How do you hold on to a protein surface that is part backbone and part grease? The site in front of us offers a β-strand, whose amides and carbonyls need hydrogen-bond partners, beside a helix bearing aliphatic and aromatic side chains. It belongs to a bacterial luciferase family protein from Pseudomonadota, and our binder is a 77-residue miniprotein.

Here is the target, possibly one domain of the full protein: MSYQLSVLDKCPVNEGETATDALQRVAGLAQAAERWGYRRFWLAEHHNTSGLASPSPEILIAWVLAQTKHLKVGSGGVMLQHYSPYKVAENFNLLATLAPGRVDLGVGKAPGGLPLSTKALQAAQDPDKQGTFASQLQSLDSFLQHPGHPSQDEPGLRATPLPGRTADKYLLGASTDSAALASSLGWNFCLCRTSER

And here is the starting binder: SDQIVTISEDDDGNLVIIVIEGDRVDVYRFSPEDSVDKLYLMMPYVRLPGVILIIEVNGKTVIIEVDDDGNLVVTVI

Structure prediction before any mutation:
Amino acid sequence: MSYQLSVLDKCPVNEGETATDALQRVAGLAQAAERWGYRRFWLAEHHNTSGLASPSPEILIAWVLAQTKHLKVGSGGVMLQHYSPYKVAENFNLLATLAPGRVDLGVGKAPGGLPLSTKALQAAQDPDKQGTFASQLQSLDSFLQHPGHPSQDEPGLRATPLPGRTADKYLLGASTDSAALASSLGWNFCLCRTSER
Amino acid sequence: SDQIVTISEDDDGNLVIIVIEGDRVDVYRFSPEDSVDKLYLMMPYVRLPGVILIIEVNGKTVIIEVDDDGNLVVTVI
């Protein structure tokens, strides 16, 4: 029998825990999952809530990677609408450079929070230049597909450091349109309703 | 959808997941070698709302989580 085991951790803060307690438990669980032969450990993204301690999965991925040896660690997923695709590419190229072959980049369409945190996260954006989710994902893919591959608009721009192996790419979604988008870019598609909250 | 899902341990220590959807009955059995222990050891963490166990087996994805009301929810894709 062949099977693969994965965890998606939203980093919940339990009754009686501090956020510090919760994040130490996350690291301990990732180490345990690795010892138990789990393949993958993903960290979600949520904002402006006392109940979930994971607003920046790229930071927690680095924290978990440093405390594990072989486990694949990733985002489940980055809420791309809030960020420059270039900055997301920089972060995951850095992670892939630090831990070759161990990084998954999961990307989601949801905001990861209520409108108040979305407004704060997007406050510096020019809404006329944000584009669609599909265009944001295509831009991210362009920066990742071949480290050093220039985008159409900025041919000399690269998301350094350039890793020898890029993160594995996953689109999280629930629609046929999302699945078609993932297929068109050569991304894996993950059907996931709970992570889109 | 209208799935009935049970999770149990058989007499040999295998974790058994039974999924019933209409007339179809699927049985997933995980041997007691390391697999049952791995799932059993993880379950106390999955009972925290927000820790999700994902099992890829026989071309299917089994997702085990706890909803906001504290109910164990199993989804098969």

The binder's fourth strand pairs with the target's backbone from Gln4 to Lys10, while its first helix lies against target Leu5, Leu29 and Trp36. All structures and binding effects here are predictions, and they may be mistaken. We compare each mutant with the working design, meaning the best so far.

## L39I and E56T

Binder Leu39, in the helix, touches target Leu5. Binder Glu56, in the pairing strand, shares a backbone hydrogen bond with target Gln4 and a salt bridge with Arg40. Together, L39I and E56T are predicted to be severely damaging, and we keep neither. No reliable complex emerges. Losing the charge could matter, as could β-branching in the helix, but we cannot separate them.

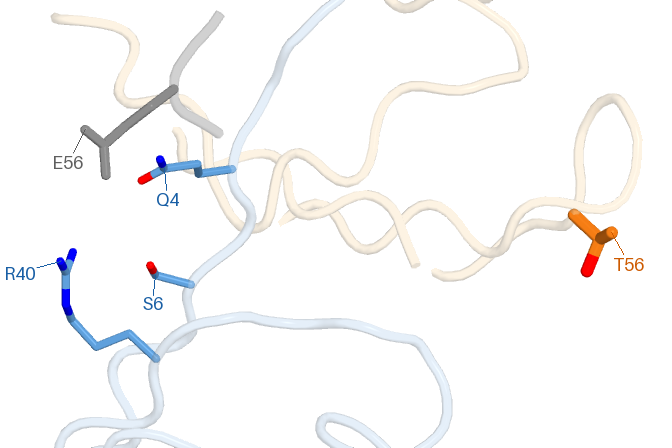
E56T overlaid on the earlier pose, with the old side chain gray, the new one orange, and target Gln4, Ser6 and Arg40 blue. These views use one predicted model apiece and draw its polar contacts as dashes; the discussion ignores those that don't recur across predictions.

## R29K and Y45Q

R29K changes a third-strand arginine that grazes target Met1, and Y45Q replaces a helix tyrosine resting on target Leu29 and Trp36. The pair underperforms in silico and is dropped. Its placement is uncertain. Polar glutamine may cover that patch poorly, though the lysine could contribute.

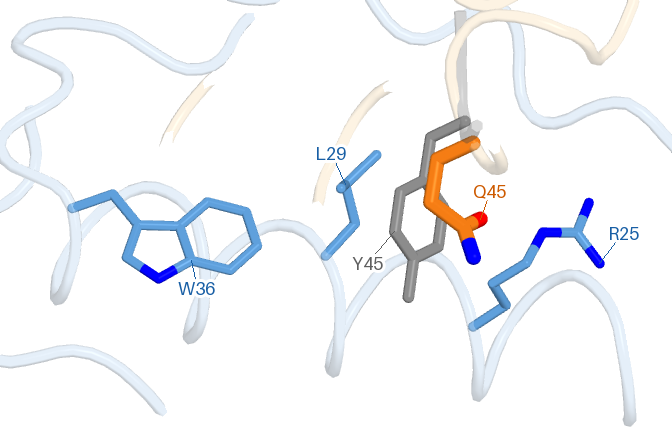
Y45Q beside target Arg25, Leu29 and Trp36.

## I52P

Binder Ile52, in the pairing strand, lies against target Leu8 and hydrogen-bonds to it backbone to backbone. With I52P, predicted affinity decreases sharply, so isoleucine stays. The mutant cannot be placed with confidence. Proline lacks an amide hydrogen and restricts the backbone, which probably disrupts the pairing.

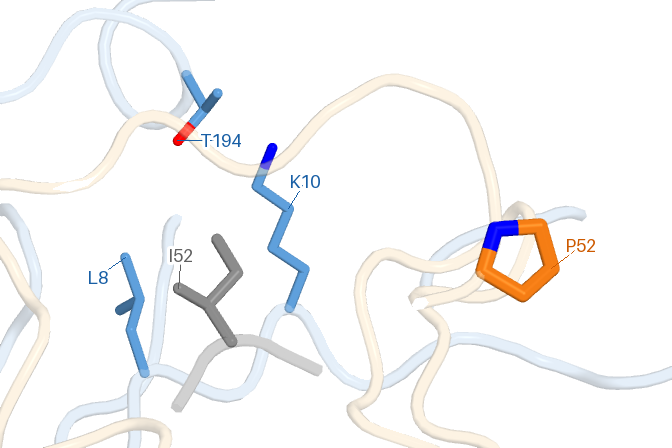
I52P overlaid on the earlier pose, near target Leu8, Lys10 and Thr194.

## S35I

Ser35, in the binder's helix, only brushes target Tyr3. S35I is predicted to improve binding greatly, and it enters the working design. Ile35 now rests against Tyr3 and hydrogen-bonds to it through the backbone. Binder Lys38 also gains a hydrogen bond to that tyrosine, and binder Phe30 reaches target Met1. A larger nonpolar side chain plausibly helps settle the target's N-terminal loop.

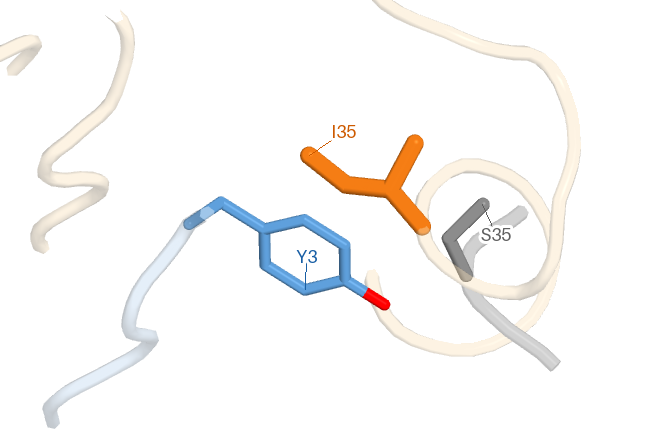
S35I beside target Tyr3.

## V51I

V51I enlarges a pairing-strand valine that touches target Pro12. The mutation is predicted to be tolerated, without benefit, so we keep valine. Isoleucine retains Pro12 and reaches target Leu29, while a hydrogen bond to target Tyr3 shifts from binder Ile35 to Asp34. The extra nonpolar contact apparently adds little.

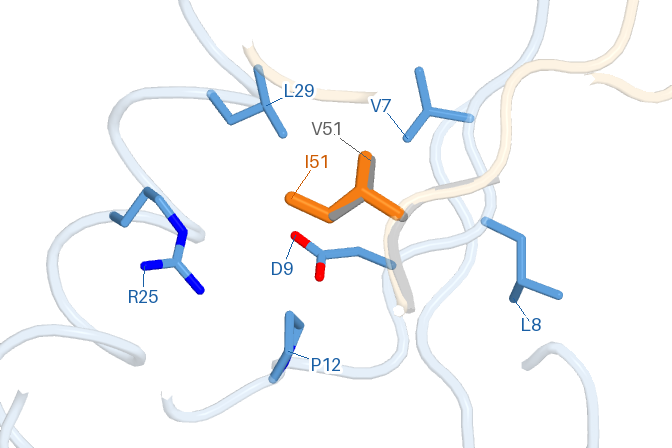
V51I among target Val7, Leu8, Asp9, Pro12, Arg25 and Leu29.

## D34W and L48T

D34W replaces a loop aspartate that skims target Tyr3, and L48T a helix leucine contacting target Asn14 and Arg25. This mutant underperforms badly in silico and is set aside. There is no dependable complex to inspect. Tryptophan might crowd the loop, or threonine might weaken the helix and its packing.

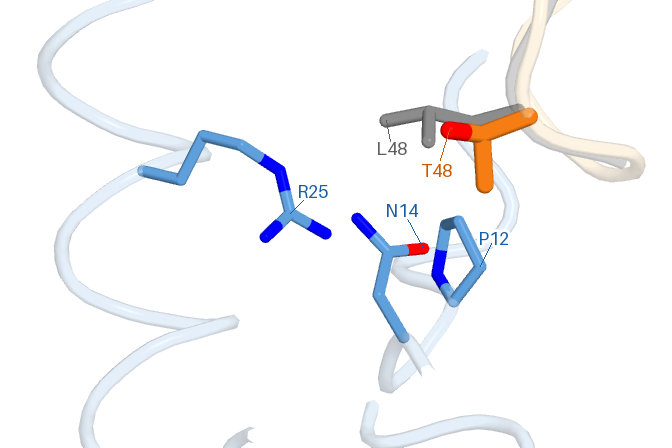
L48T near target Pro12, Asn14 and Arg25.

## N58Y

Asn58 sits in a binder loop against target Met1. With N58Y, predicted affinity is essentially unchanged, and asparagine stays. Tyrosine still meets Met1, but binder Phe30 and Val57 let go of it, and binder Ile35 loses its hydrogen bond to target Tyr3. The ring seems to fit without offering a net gain.

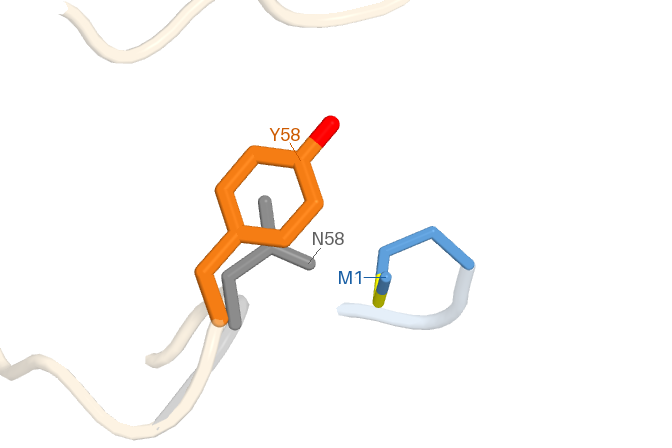
N58Y beside target Met1.

## Y45L

Now take binder Tyr45 alone, lying across target Leu29 and Trp36. Y45L is predicted to impair binding, so we leave it behind. Leucine keeps both partners, and binder Val46 gains contact with Leu29, but binder Leu39 and Met42 lose target Leu5 and Val7, respectively. Perhaps the broad ring helps seat the whole helix.

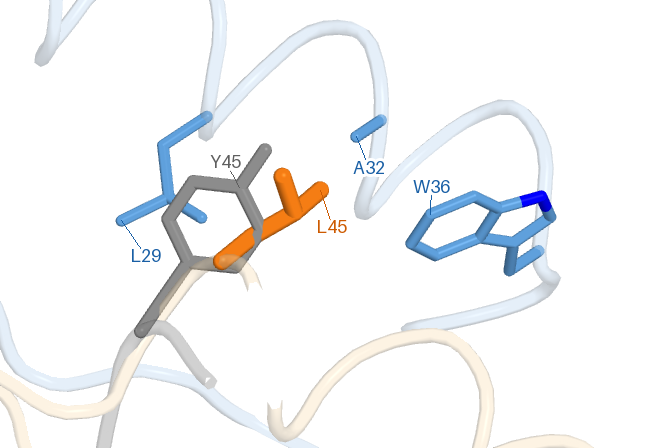
Y45L against target Leu29, Ala32 and Trp36.

## N58I

N58I puts isoleucine in place of the loop asparagine next to target Met1. Predicted affinity decreases, and the working design stands. Isoleucine gives up Met1 and only grazes target Ser2. Since tyrosine is tolerated here, the trouble may be β-branching in this loop more than size.

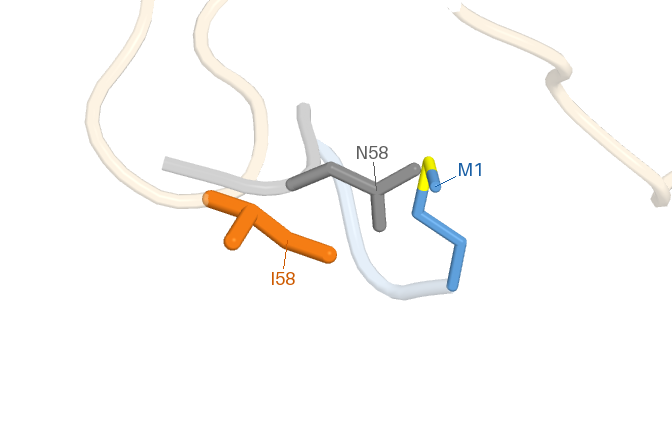
N58I near target Met1.

## M42A

Met42 reaches from the binder's helix into a pocket formed by target Val7, Leu29, Ala33, Trp36 and Tyr38. M42A cuts it to a methyl group. This is predicted to be tolerated, with no gain to carry forward. Alanine touches only Trp36. Elsewhere, binder Pro32 and Asp34 pick up target Tyr3 as other contacts lapse. The contacts do not readily explain so small a cost.

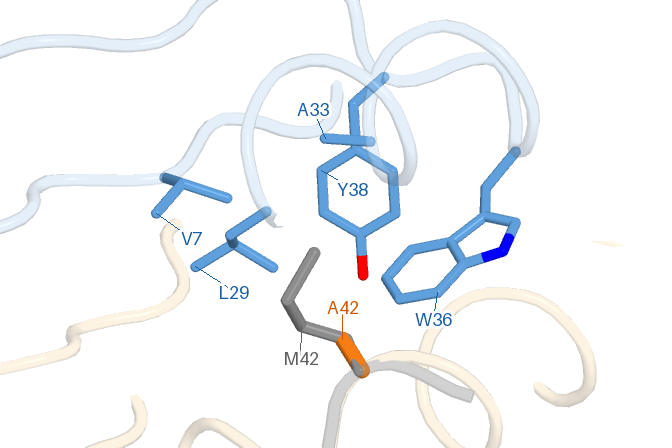
M42A among target Val7, Leu29, Ala33, Trp36 and Tyr38.

## Y45M

Y45M exchanges the binder's ring over target Leu29 and Trp36 for a flexible chain. It is predicted to be strongly damaging, and tyrosine remains. Methionine touches the same partners, binder Val51 gains Leu29, and binder Leu39 loses target Leu5. Those changes hardly account for the size of the loss, but ring shape and rigidity may matter.

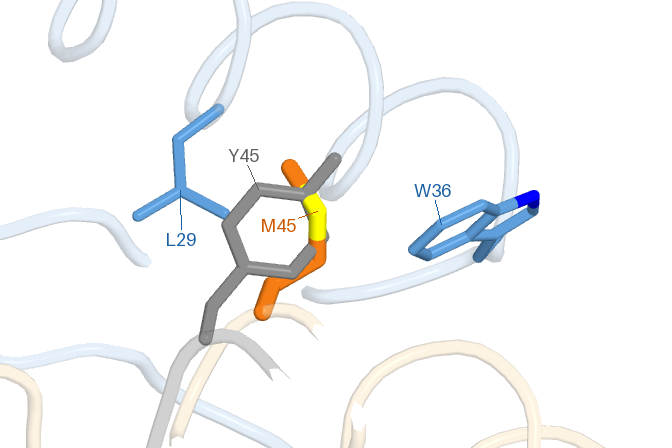
Y45M against target Leu29 and Trp36.

## L53F

Leu53, in the binder's pairing strand, leans on target Tyr38. With L53F, predicted affinity decreases steeply, so we retain leucine. Phenylalanine keeps Tyr38 and adds target Val7, but binder Met42 loses Val7, and binder Leu39 and Leu48 part from target Leu5 and Asn14. The ring may wedge the helix away from the target.

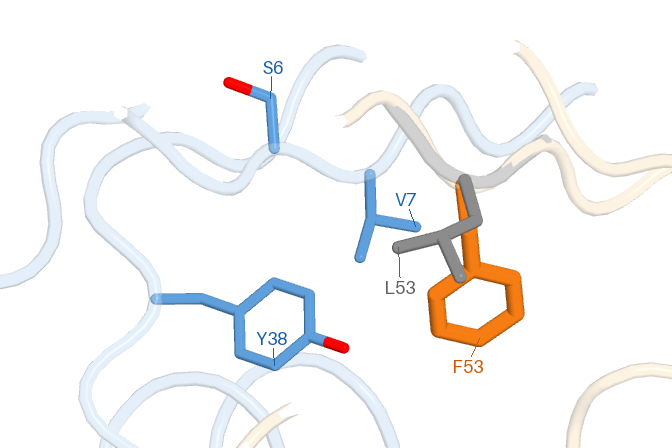
L53F beside target Ser6, Val7 and Tyr38.

## M42L

M42L replaces the methionine nestled among target Val7, Leu29, Ala33, Trp36 and Tyr38. It is predicted to impair binding severely and is not kept. No trustworthy arrangement of the two proteins results. Because alanine is tolerated, lost contact is an unlikely explanation. Leucine's fork may clash where a slender or small side chain fits.

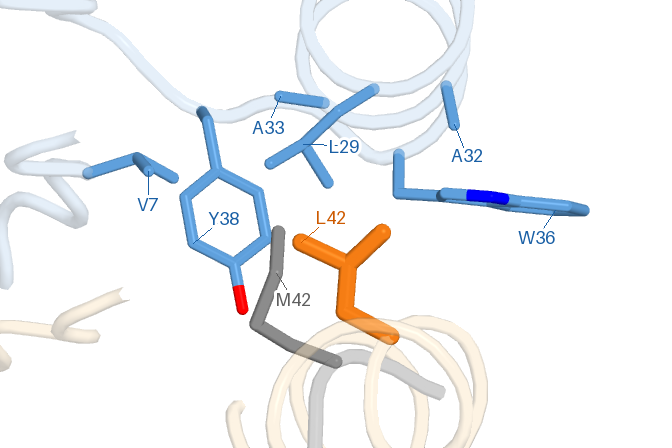
M42L among target Val7, Leu29, Ala32, Ala33, Trp36 and Tyr38.

## K38R and I55V

Binder Lys38, in the helix, contacts target Leu5 and Trp36, and hydrogen-bonds to target Tyr3 and, through its backbone, Tyr38. Binder Ile55, in the pairing strand, also touches Leu5. Combining K38R and I55V underperforms in silico, and both are dropped. Arginine keeps most partners, adds packing against Tyr3, and trades the Tyr38 bond for one to Trp36's backbone. Valine still meets Leu5, but binder Leu39 no longer does. Either mutation might loosen the fit there.

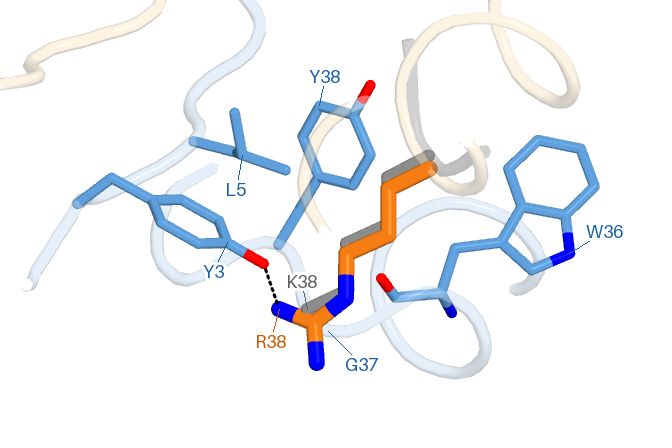
K38R among target Tyr3, Leu5, Trp36, Gly37 and Tyr38.

## L39A

L39A trims the helix leucine that contacts target Leu5. Predicted affinity holds about steady, and the working design is unchanged. Alanine merely skims target Tyr38. Binder Pro32 and Asp34 engage target Tyr3, while contacts from binder Phe30, Ile35 and Met42 slip. A large side chain appears dispensable here.

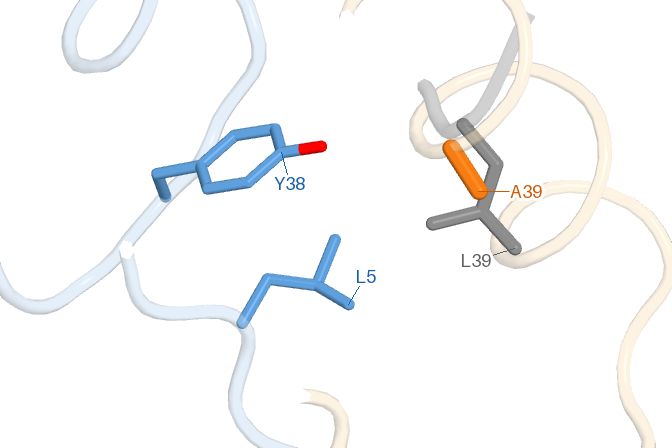
L39A near target Leu5 and Tyr38.

## P32G

Pro32, in the loop before the binder's helix, has no stable contact with the target. P32G is predicted to be highly advantageous and joins S35I in the working design. Glycine itself hardly meets target Tyr3, but the backbone of binder Glu33 now hydrogen-bonds to it, and binder Lys38 lies against it. A freer loop probably fits around the tyrosine better, outweighing contacts lost by binder Phe30, Ile35 and Leu48.

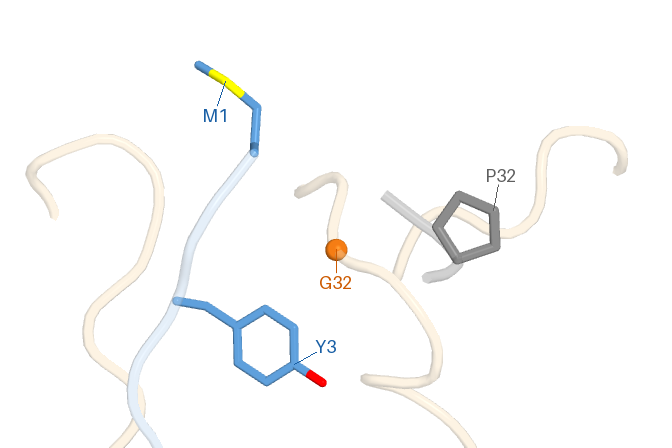
P32G near target Met1 and Tyr3, with the old binder overlaid on the new pose.

## L39V and N58E

L39V shortens the leucine touching target Leu5, and N58E puts a charge on a loop position that by now has no lasting target contact. The pair outperforms the working design in silico, and we carry both forward. Val39 only brushes target Leu5 and Tyr38, as Glu58 does target Met1 and Ser2. Binder Ile35 regains its bond to target Tyr3 and binder Val51 reaches target Leu29, while the helix sheds some contact with target Arg25, Ala33 and Trp36. The binder may sit more comfortably, but neither mutation can be credited alone.

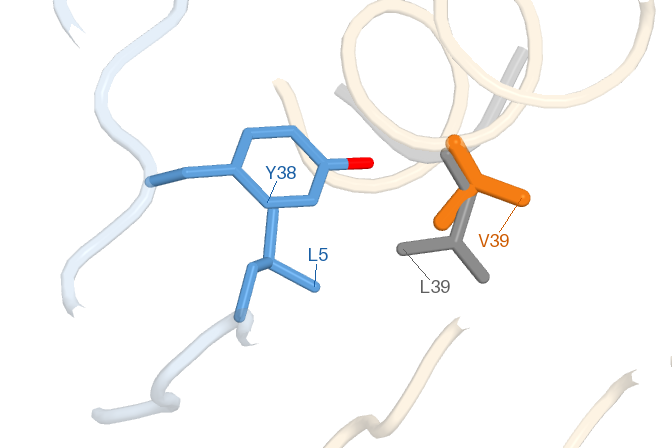
L39V near target Leu5 and Tyr38.

## L41F

Leu41, in the binder's helix, rests on target Trp36. L41F is predicted to be tolerated but no better, so leucine stays. Phenylalanine spans target Leu29, Ala32 and Trp36, and binder Ile54 gains target Val7. However, binder Met42 loses Trp36 and binder Val51 loses Leu29, suggesting that the ring mostly redistributes contact.

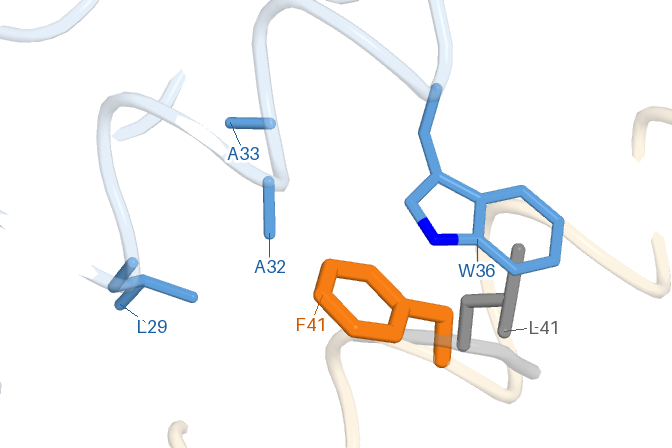
L41F against target Leu29, Ala32, Ala33 and Trp36.

## What this target wants

The best design carries P32G, S35I, L39V and N58E, and it far outperforms the start in silico, with a confidently modelled interface: SDQIVTISEDDDGNLVIIVIEGDRVDVYRFSGEDIVDKVYLMMPYVRLPGVILIIEVEGKTVIIEVDDDGNLVVTVI

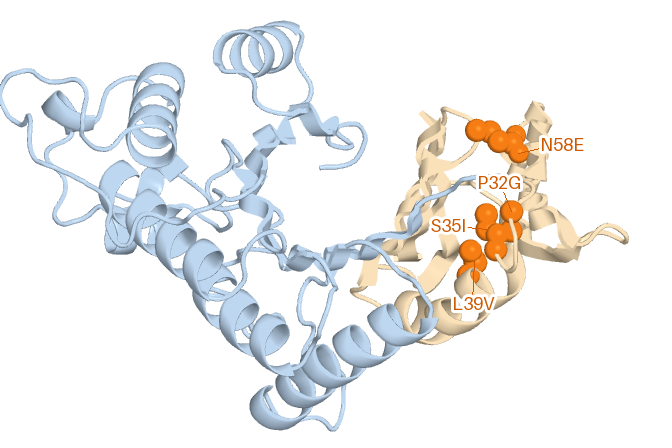
The final complex, with the target pale blue, the binder pale orange, and side chains that differ from the start as orange spheres.

The predictions favor an unbroken pairing strand, in which binder Gly50, Ile52, Ile54 and Glu56 bond to the backbone of target Lys10, Leu8, Ser6 and Gln4. Alongside it, binder Glu65 and Thr75 engage target Arg193, and binder Ile77 meets target Leu191, though no mutant tests these. The largest predicted gains centre on target Tyr3, with a nonpolar isoleucine at binder position 35 and a flexible glycine at 32.

Along the binder's helix, the predictions favor aromatic tyrosine at 45 over target Leu29, and methionine or alanine at 42. They accept leucine or phenylalanine at 41 against target Trp36, and a small residue at 39. They also favor keeping binder Lys38 and Ile55 together around target Leu5. In the binder, they argue against proline at 52, phenylalanine at 53, leucine at 42, leucine or methionine at 45, and isoleucine at 58. On this surface, the shape of a side chain seems to count for more than how many neighbours it touches.